# Substitutions in an antibody Fv designed against AlpA

The target is the CP4-57 regulatory protein AlpA from Pseudomonadota.

Target sequence: MTTQTAPKREVPPIHPSATHASDLQLAARYGVGRATIWRWAQNGRIPQPVKLSPGCTRWRLADLEEWEAAQ

Starting Fv, numbered sequentially along each chain: VH: EVQLVESGGGLVKPGGSLRLSCAASGFTFSKYFMHWVRQAPGKGLEWVSSINKDGIRIYYADSVKGRFTISRDNSGNSLFLQMNSLRVEDTAVYYCARLQRYFPGMTKPGDINNWGQGTLVTVSS VL: QSVLTQTPSASGTPGQRVTISCSGSRSLIGGNAIYWFQQFPGAAPQLLIYRDDQRASGVPARFSGSKSDTSASLAISGLRSEDEAHYYCAAFDTSPYRWVFGGGTKVTVL

Co-folded model of the target and the binder:
Amino acid sequence: MTTQTAPKREVPPIHPSATHASDLQLAARYGVGRATIWRWAQNGRIPQPVKLSPGCTRWRLADLEEWEAAQ
Amino acid sequence: EVQLVESGGGLVKPGGSLRLSCAASGFTFSKYFMHWVRQAPGKGLEWVSSINKDGIRIYYADSVKGRFTISRDNSGNSLFLQMNSLRVEDTAVYYCARLQRYFPGMTKPGDINNWGQGTLVTVSS
Amino acid sequence: QSVLTQTPSASGTPGQRVTISCSGSRSLIGGNAIYWFQQFPGAAPQLLIYRDDQRASGVPARFSGSKSDTSASLAISGLRSEDEAHYYCAAFDTSPYRWVFGGGTKVTVL
């Protein structure tokens, strides 16, 4: 069967034991678009992301949780 | 009024174990990272361990990793430190602390910082 | 290795200005907020300065903080006998997750 069912473009939920989150996961978490997450980071409004490897940039969930408690 | 009260310190032989407790009141304990910081007699402050609000993200100083276990009971407003395989160099006053990090644009006061009175752990030679 | 190094002692007479230094790497000091704690004998530390130069609530204006890329400073102007204490700088290091404290500076009022 080569026909793709209607694709689910849903963002995987952040696993309870995860240490990092993607831009898509944060966009879903805060109810905004991916571009807004990157704009917030560029403007210093959220904690800065970490480049884990080339092409792999993520946010530390510990940073985000402490930032959320300060809001 | 915020209070943090440590207990469980005492005298123990090298290789022994102790469990420290910290009773929290005056704030919503379950919303904050909590920390253990120790101070050897006549020495400076040393960060030991941190735990996130739900107990899933846990961090240790290299000097205690594998020997100490931080935990919390949010329903009982309590923080714990299980200390195993104790060494003489673990002799210190142990503080329970809420350490607020600064973030740009934060809406809460940036100076939230609370420490208990400390509990003395002595590991005899 | 994240380390904050403080001068071990400083002293002055009442009314004088005392400066305490705290040095470390550019990523640790220049890249992060610096905190200062005051600790009286037999007591827990108390927050004095956060975000490099912001006084905590109730801290007198004679306390001031500043920093550059590799150094932070706490100045006490108009030194008073009640300022005799230990002073610690601190920073939070994100990689790995850890709080880093300086070794402390004992201020003696002569």

All structures and effects on binding described here come from computation, not experiment.

## VH R101K + G105R

This variant's predicted binding is far weaker than that of the starting design. VH Arg101, in CDR-H3, forms salt bridges with target Asp63 and Glu66, while VH Gly105 only grazes target Gln71. The variant has no reliable pose. Lysine keeps the charge but may not bridge both carboxylates as arginine does, and replacing glycine could strain the loop.

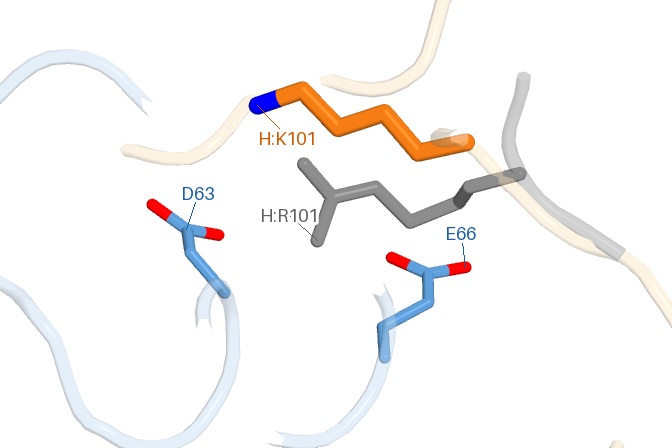
VH R101K near target Asp63 and Glu66, with the old side chain gray, the new one orange and target residues blue. Throughout, dashed lines are the polar contacts of just the one model drawn; the text counts only contacts that most of the models share.

## VH K31G + I56L + M106P

Under these substitutions, predicted affinity goes down. VH Leu56 loses most of isoleucine's packing against target Pro16. VH Pro106 rests on target Arg45, whereas methionine lay against target Ala70, and VH Lys108 loses its backbone hydrogen bond to that alanine, suggesting a shift in CDR-H3. VH position 31 skims target Ala69 as before.

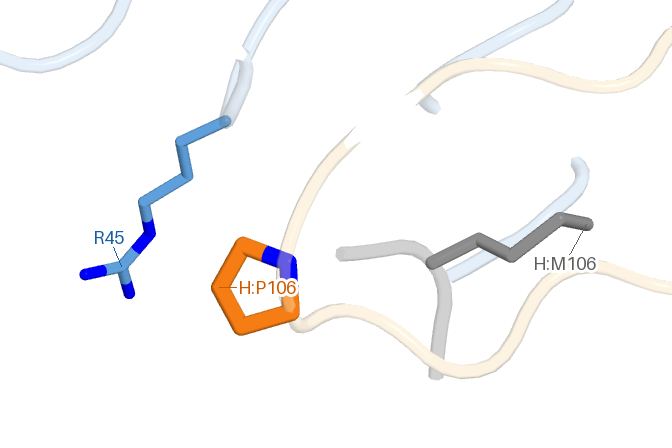
VH M106P near target Arg45, with the old binder overlaid on the new pose.

## VH R101W + VL T94Y

With this pair, modelled binding gets much worse. Tryptophan cannot reproduce the salt bridges of VH Arg101, and tyrosine replaces the small VL Thr94, which hydrogen-bonds to target Arg60 from CDR-L3. No dependable pose emerges, so lost charge and added bulk are both possible causes.

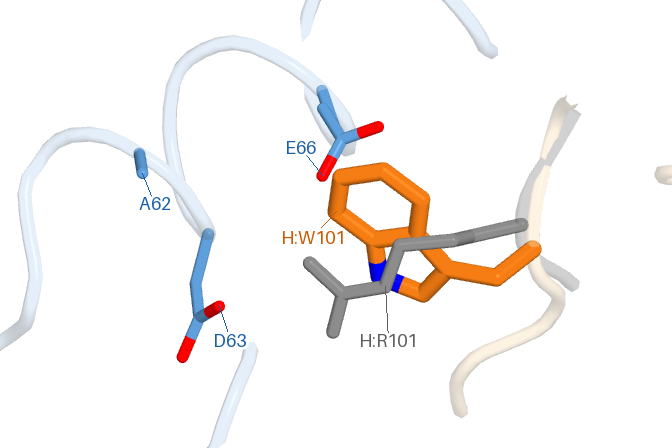
VH R101W near target Ala62, Asp63 and Glu66, overlaid on the earlier pose.

## VH Y59Q + P104S + VL S95L

These substitutions are predicted to make the Fv hold the target less tightly. Glutamine removes the VH Tyr59 ring that lies against target Ala62. VH Pro104 and VL Ser95 only brush target Gly44 and Arg60, respectively, although proline may stiffen its loop. The new contacts cannot be modelled with confidence.

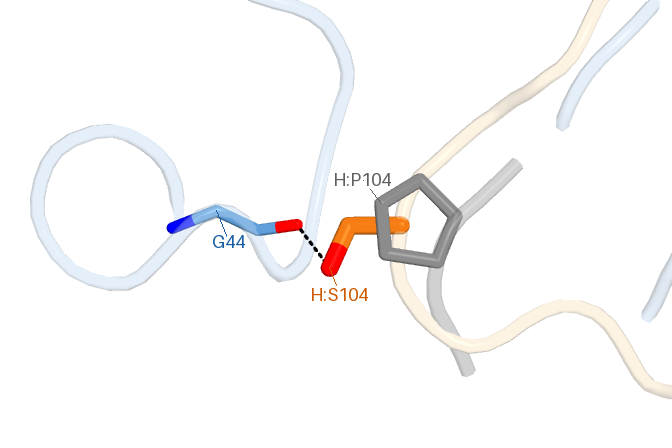
VH P104S near target Gly44.

## VH F33Y + I56H + R101T

This variant's computed binding is far weaker than that of the best design so far. VH Phe33, in CDR-H1, sits against target Ala62, Glu65 and Glu66, where an added hydroxyl may not fit. Histidine makes the contact with target Pro16 more polar, and threonine removes the charge facing target Asp63 and Glu66. The pose is too uncertain to separate these effects.

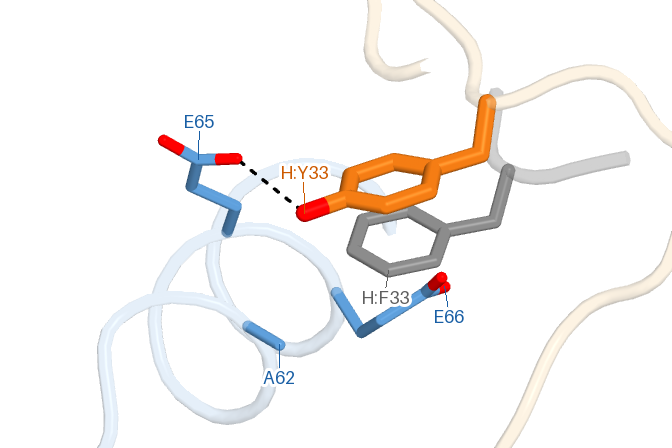
VH F33Y near target Ala62, Glu65 and Glu66.

## VH F33H + VL S95D

Under this pair, expected affinity falls. Histidine offers a smaller, more polar ring than VH Phe33 for covering the target helix. VL Asp95 could in principle pair with target Arg60, which serine only brushes, but there is no trustworthy pose to support this.

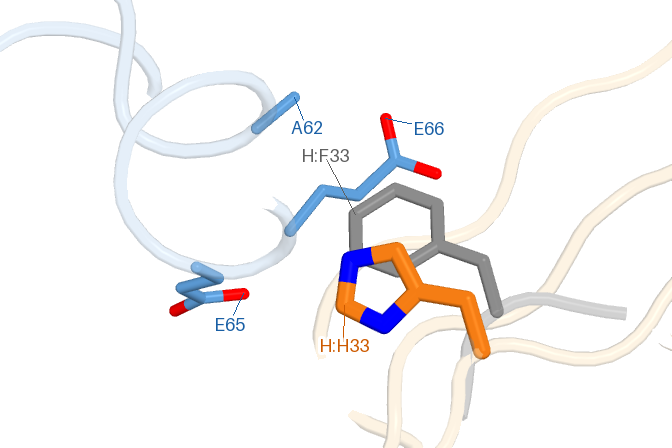
VH F33H near target Ala62, Glu65 and Glu66.

## VH F33W + F103Y + VL T94F

With these substitutions, predicted binding worsens sharply. VH Phe103, in CDR-H3, nestles against target Pro47, Glu66 and Trp67, a largely nonpolar site that may not welcome a hydroxyl. All three side chains grow, and VL position 94 loses its hydroxyl. Crowding is plausible, but the pose is unresolved.

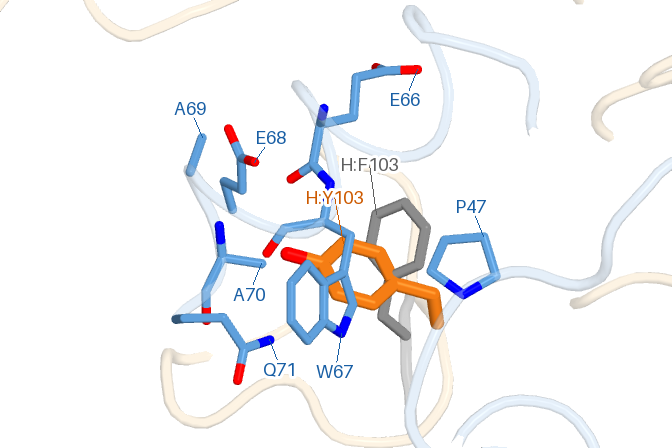
VH F103Y near target Pro47, Glu66 and Trp67, overlaid on the earlier pose.

## VH F33H + Q100V + F103K

This combination is predicted to loosen the Fv's hold considerably. It removes both interface phenylalanines and puts a charge where VH Phe103 meets target Pro47 and Trp67. VH Gln100 has only marginal contact with target Ala70. Lost aromatic packing is a likely cause, though no reliable pose confirms it.

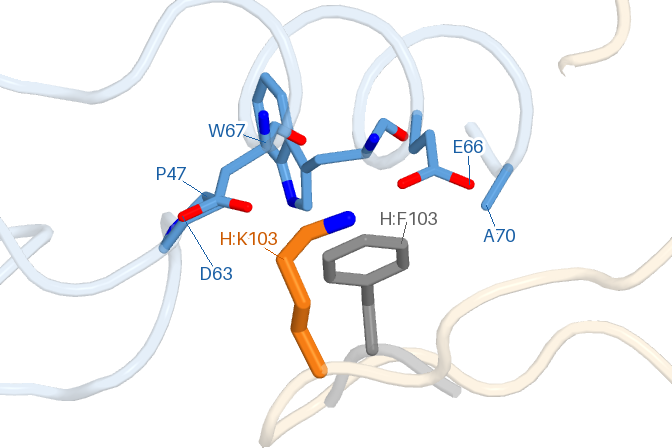
VH F103K near target Pro47, Asp63, Glu66 and Trp67, overlaid on the earlier pose.

## VH K53R + VL T94P

This variant's predicted binding is stronger than that of the best design so far, and both substitutions are carried forward. In CDR-H2, VH Lys53 forms a salt bridge with target Glu65. VH Arg53 instead lies along Glu65 and pairs with target Glu68, a reach that may explain the gain, although the like charge of target Arg29 remains close. VL Pro94 trades hydrogen bonds with target Arg60 for packing, so neither substitution can take sole credit.

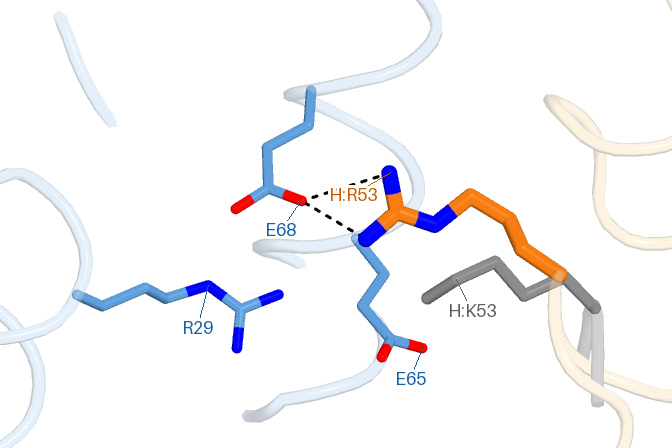
VH K53R near target Arg29, Glu65 and Glu68.

## VH R57Y + F103L + VL Y97L

Under these substitutions, modelled affinity drops steeply. VH Arg57 hydrogen-bonds to the backbone of target Ala18, leans on target Leu61 and forms a salt bridge with target Glu65, which tyrosine cannot do. The leucines remove rings from VH Phe103 and from VL Tyr97, which lies on target Ala62. No credible pose is obtained.

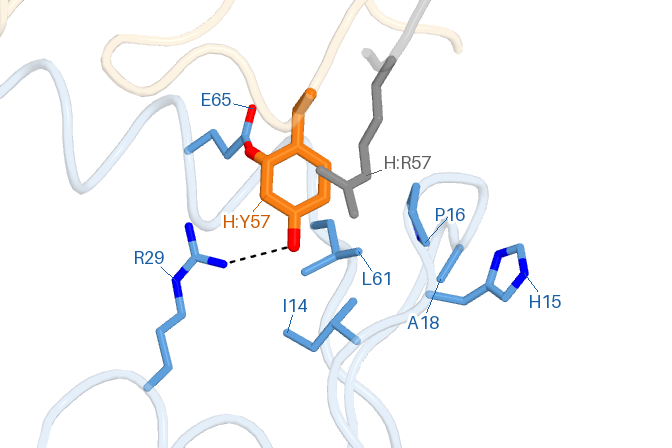
VH R57Y near target Pro16, Ala18, Leu61 and Glu65.

## VH R53K + I56N + VL D52N

With this combination, computed binding gets worse. The restored VH Lys53 loses arginine's contacts with target Glu65 and Glu68 but stays near target Arg29. Polar VH Asn56 scarcely reaches target Pro16. VL position 52 has no persistent contact either way, so the CDR-H2 substitutions are the likelier causes.

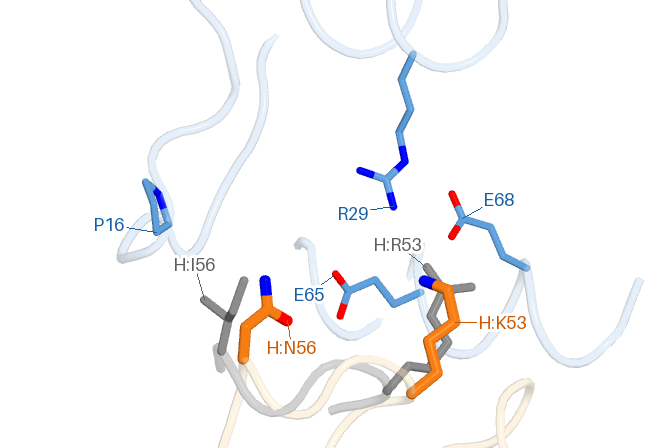
VH R53K + I56N near target Pro16, Arg29, Glu65 and Glu68.

## VH Y59F + G110V + VL P94T

These substitutions are predicted to make the Fv bind more tightly, and all are kept. VH Phe59 settles against target Ala62, which tyrosine only grazes in the preceding best design, and VL Tyr97 gains packing on target Glu66. VH Val110 brushes target Ala70, while the restored VL Thr94 has less contact with target Arg60 than proline. Closer aromatic packing may outweigh the loss of backbone hydrogen bonds from VH Thr107 and Lys108 to target Ala70.

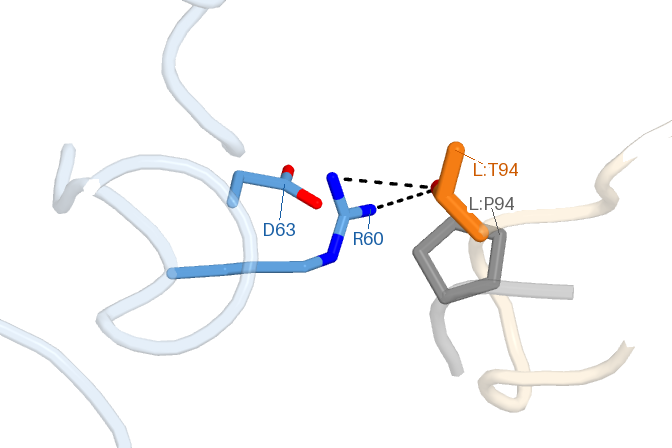
VL P94T near target Arg60 and Asp63.

## VH L99I + VL D53N + Q54K

This variant's predicted binding is on par with that of the best design so far, and it is not adopted. VH Ile99 skims target Glu66 as leucine does, and the two CDR-L2 positions make no lasting target contact. VL Thr94 gains packing on target Arg60 without evident benefit.

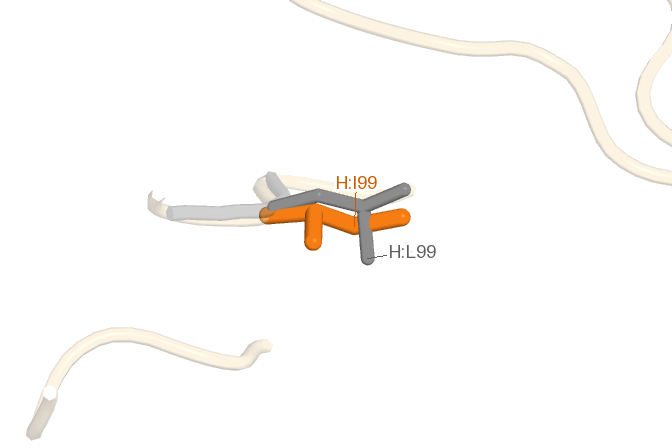
VH L99I, with no target residue close enough to be drawn.

## VH R57Y + P104N + M106Y

Under these substitutions, expected affinity goes down markedly. VH Tyr57 rests on target Leu61 and Ala62 but loses arginine's bonds to target Ala18 and Glu65. VH Tyr106 gives up methionine's packing on target Trp67 and Ala70 and only grazes target Gln71, while VH Asn104 still brushes target Gly44. VH Ile56 and VL Tyr97 also lose packing. A new backbone hydrogen bond from VL Thr94 to target Arg60 apparently cannot compensate.

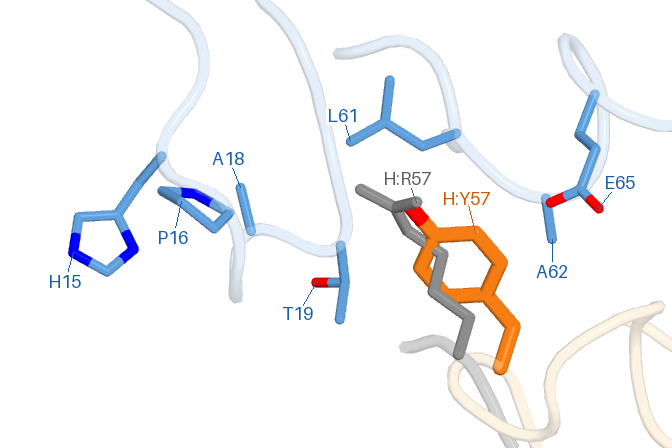
VH R57Y near target Pro16, Ala18, Leu61, Ala62 and Glu65.

## VH I56P + R57S + VL T94Y

With this combination, predicted binding gets much worse. Serine lacks the reach and charge that link VH Arg57 to target Ala18 and Glu65, and proline may distort CDR-H2 beside target Pro16. VL position 94 again receives a large ring. The pose is too uncertain to show which matters most.

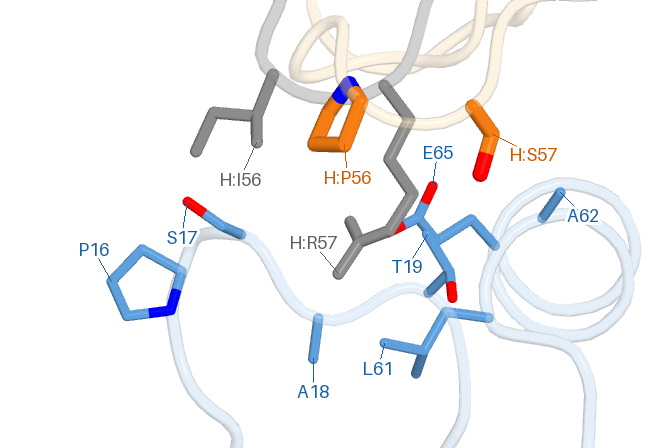
VH I56P + R57S near target Pro16, Ala18, Leu61 and Glu65.

## VH L99I + I112K + VL D53N

These substitutions are predicted to tighten the Fv's hold, and all are carried forward. VH Ile99 only skims target Glu66, and neither VH Lys112 nor VL Asn53 makes steady contact, so their own contacts do not explain the gain. Elsewhere, VL Thr94 gains hydrogen bonds to target Arg60 and Asp63. The earlier neutral variant shares VH L99I + VL D53N, which suggests an indirect effect of VH I112K, although that variant also carries VL Q54K.

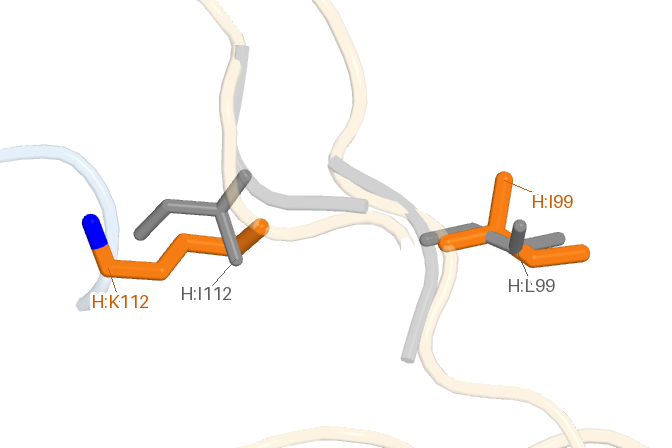
VH L99I + I112K, with no target residue close enough to be drawn.

## Final design and target preferences

The best design overall carries VH K53R + Y59F + L99I + G110V + I112K and VL D53N. Its predicted binding is far stronger than that of the starting Fv, and its interface is modelled with moderate confidence.

Final sequence: VH: EVQLVESGGGLVKPGGSLRLSCAASGFTFSKYFMHWVRQAPGKGLEWVSSINRDGIRIFYADSVKGRFTISRDNSGNSLFLQMNSLRVEDTAVYYCARIQRYFPGMTKPVDKNNWGQGTLVTVSS VL: QSVLTQTPSASGTPGQRVTISCSGSRSLIGGNAIYWFQQFPGAAPQLLIYRDNQRASGVPARFSGSKSDTSASLAISGLRSEDEAHYYCAAFDTSPYRWVFGGGTKVTVL

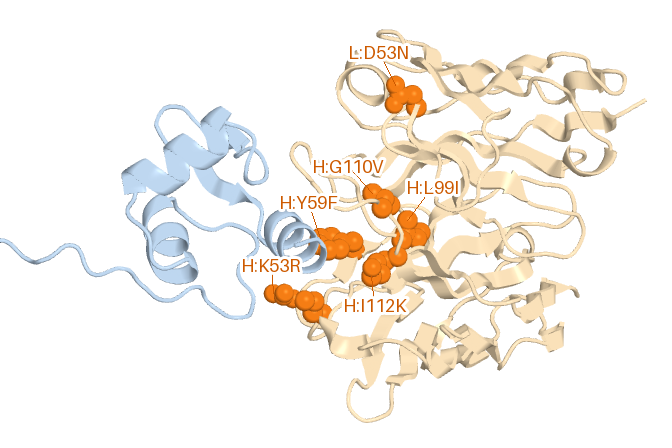
The final complex, with the target pale blue, the binder pale orange and side chains that differ from the start as orange spheres.

Because every variant combines substitutions, preferences at single positions are inferences. The predictions favor arginines facing the target's acidic helix: VH Arg101 at Asp63 and Glu66, VH Arg57 at Glu65, and VH Arg53 at Glu65 and Glu68. Every variant replacing one of these fares worse, even with lysine.

They also favor nonpolar packing around these charges. VH Phe33, VH Phe59 and VL Tyr97 cover target Ala62, VH Phe103 meets target Pro47 and Trp67, VH Ile56 meets target Pro16, and VH Met106 meets target Ala70. Beside target Arg60, a compact residue such as threonine or proline suits VL position 94.

The predictions argue against large rings at VL position 94, polar replacements for VH Ile56, and changes to the size or polarity of VH Phe33 and Phe103.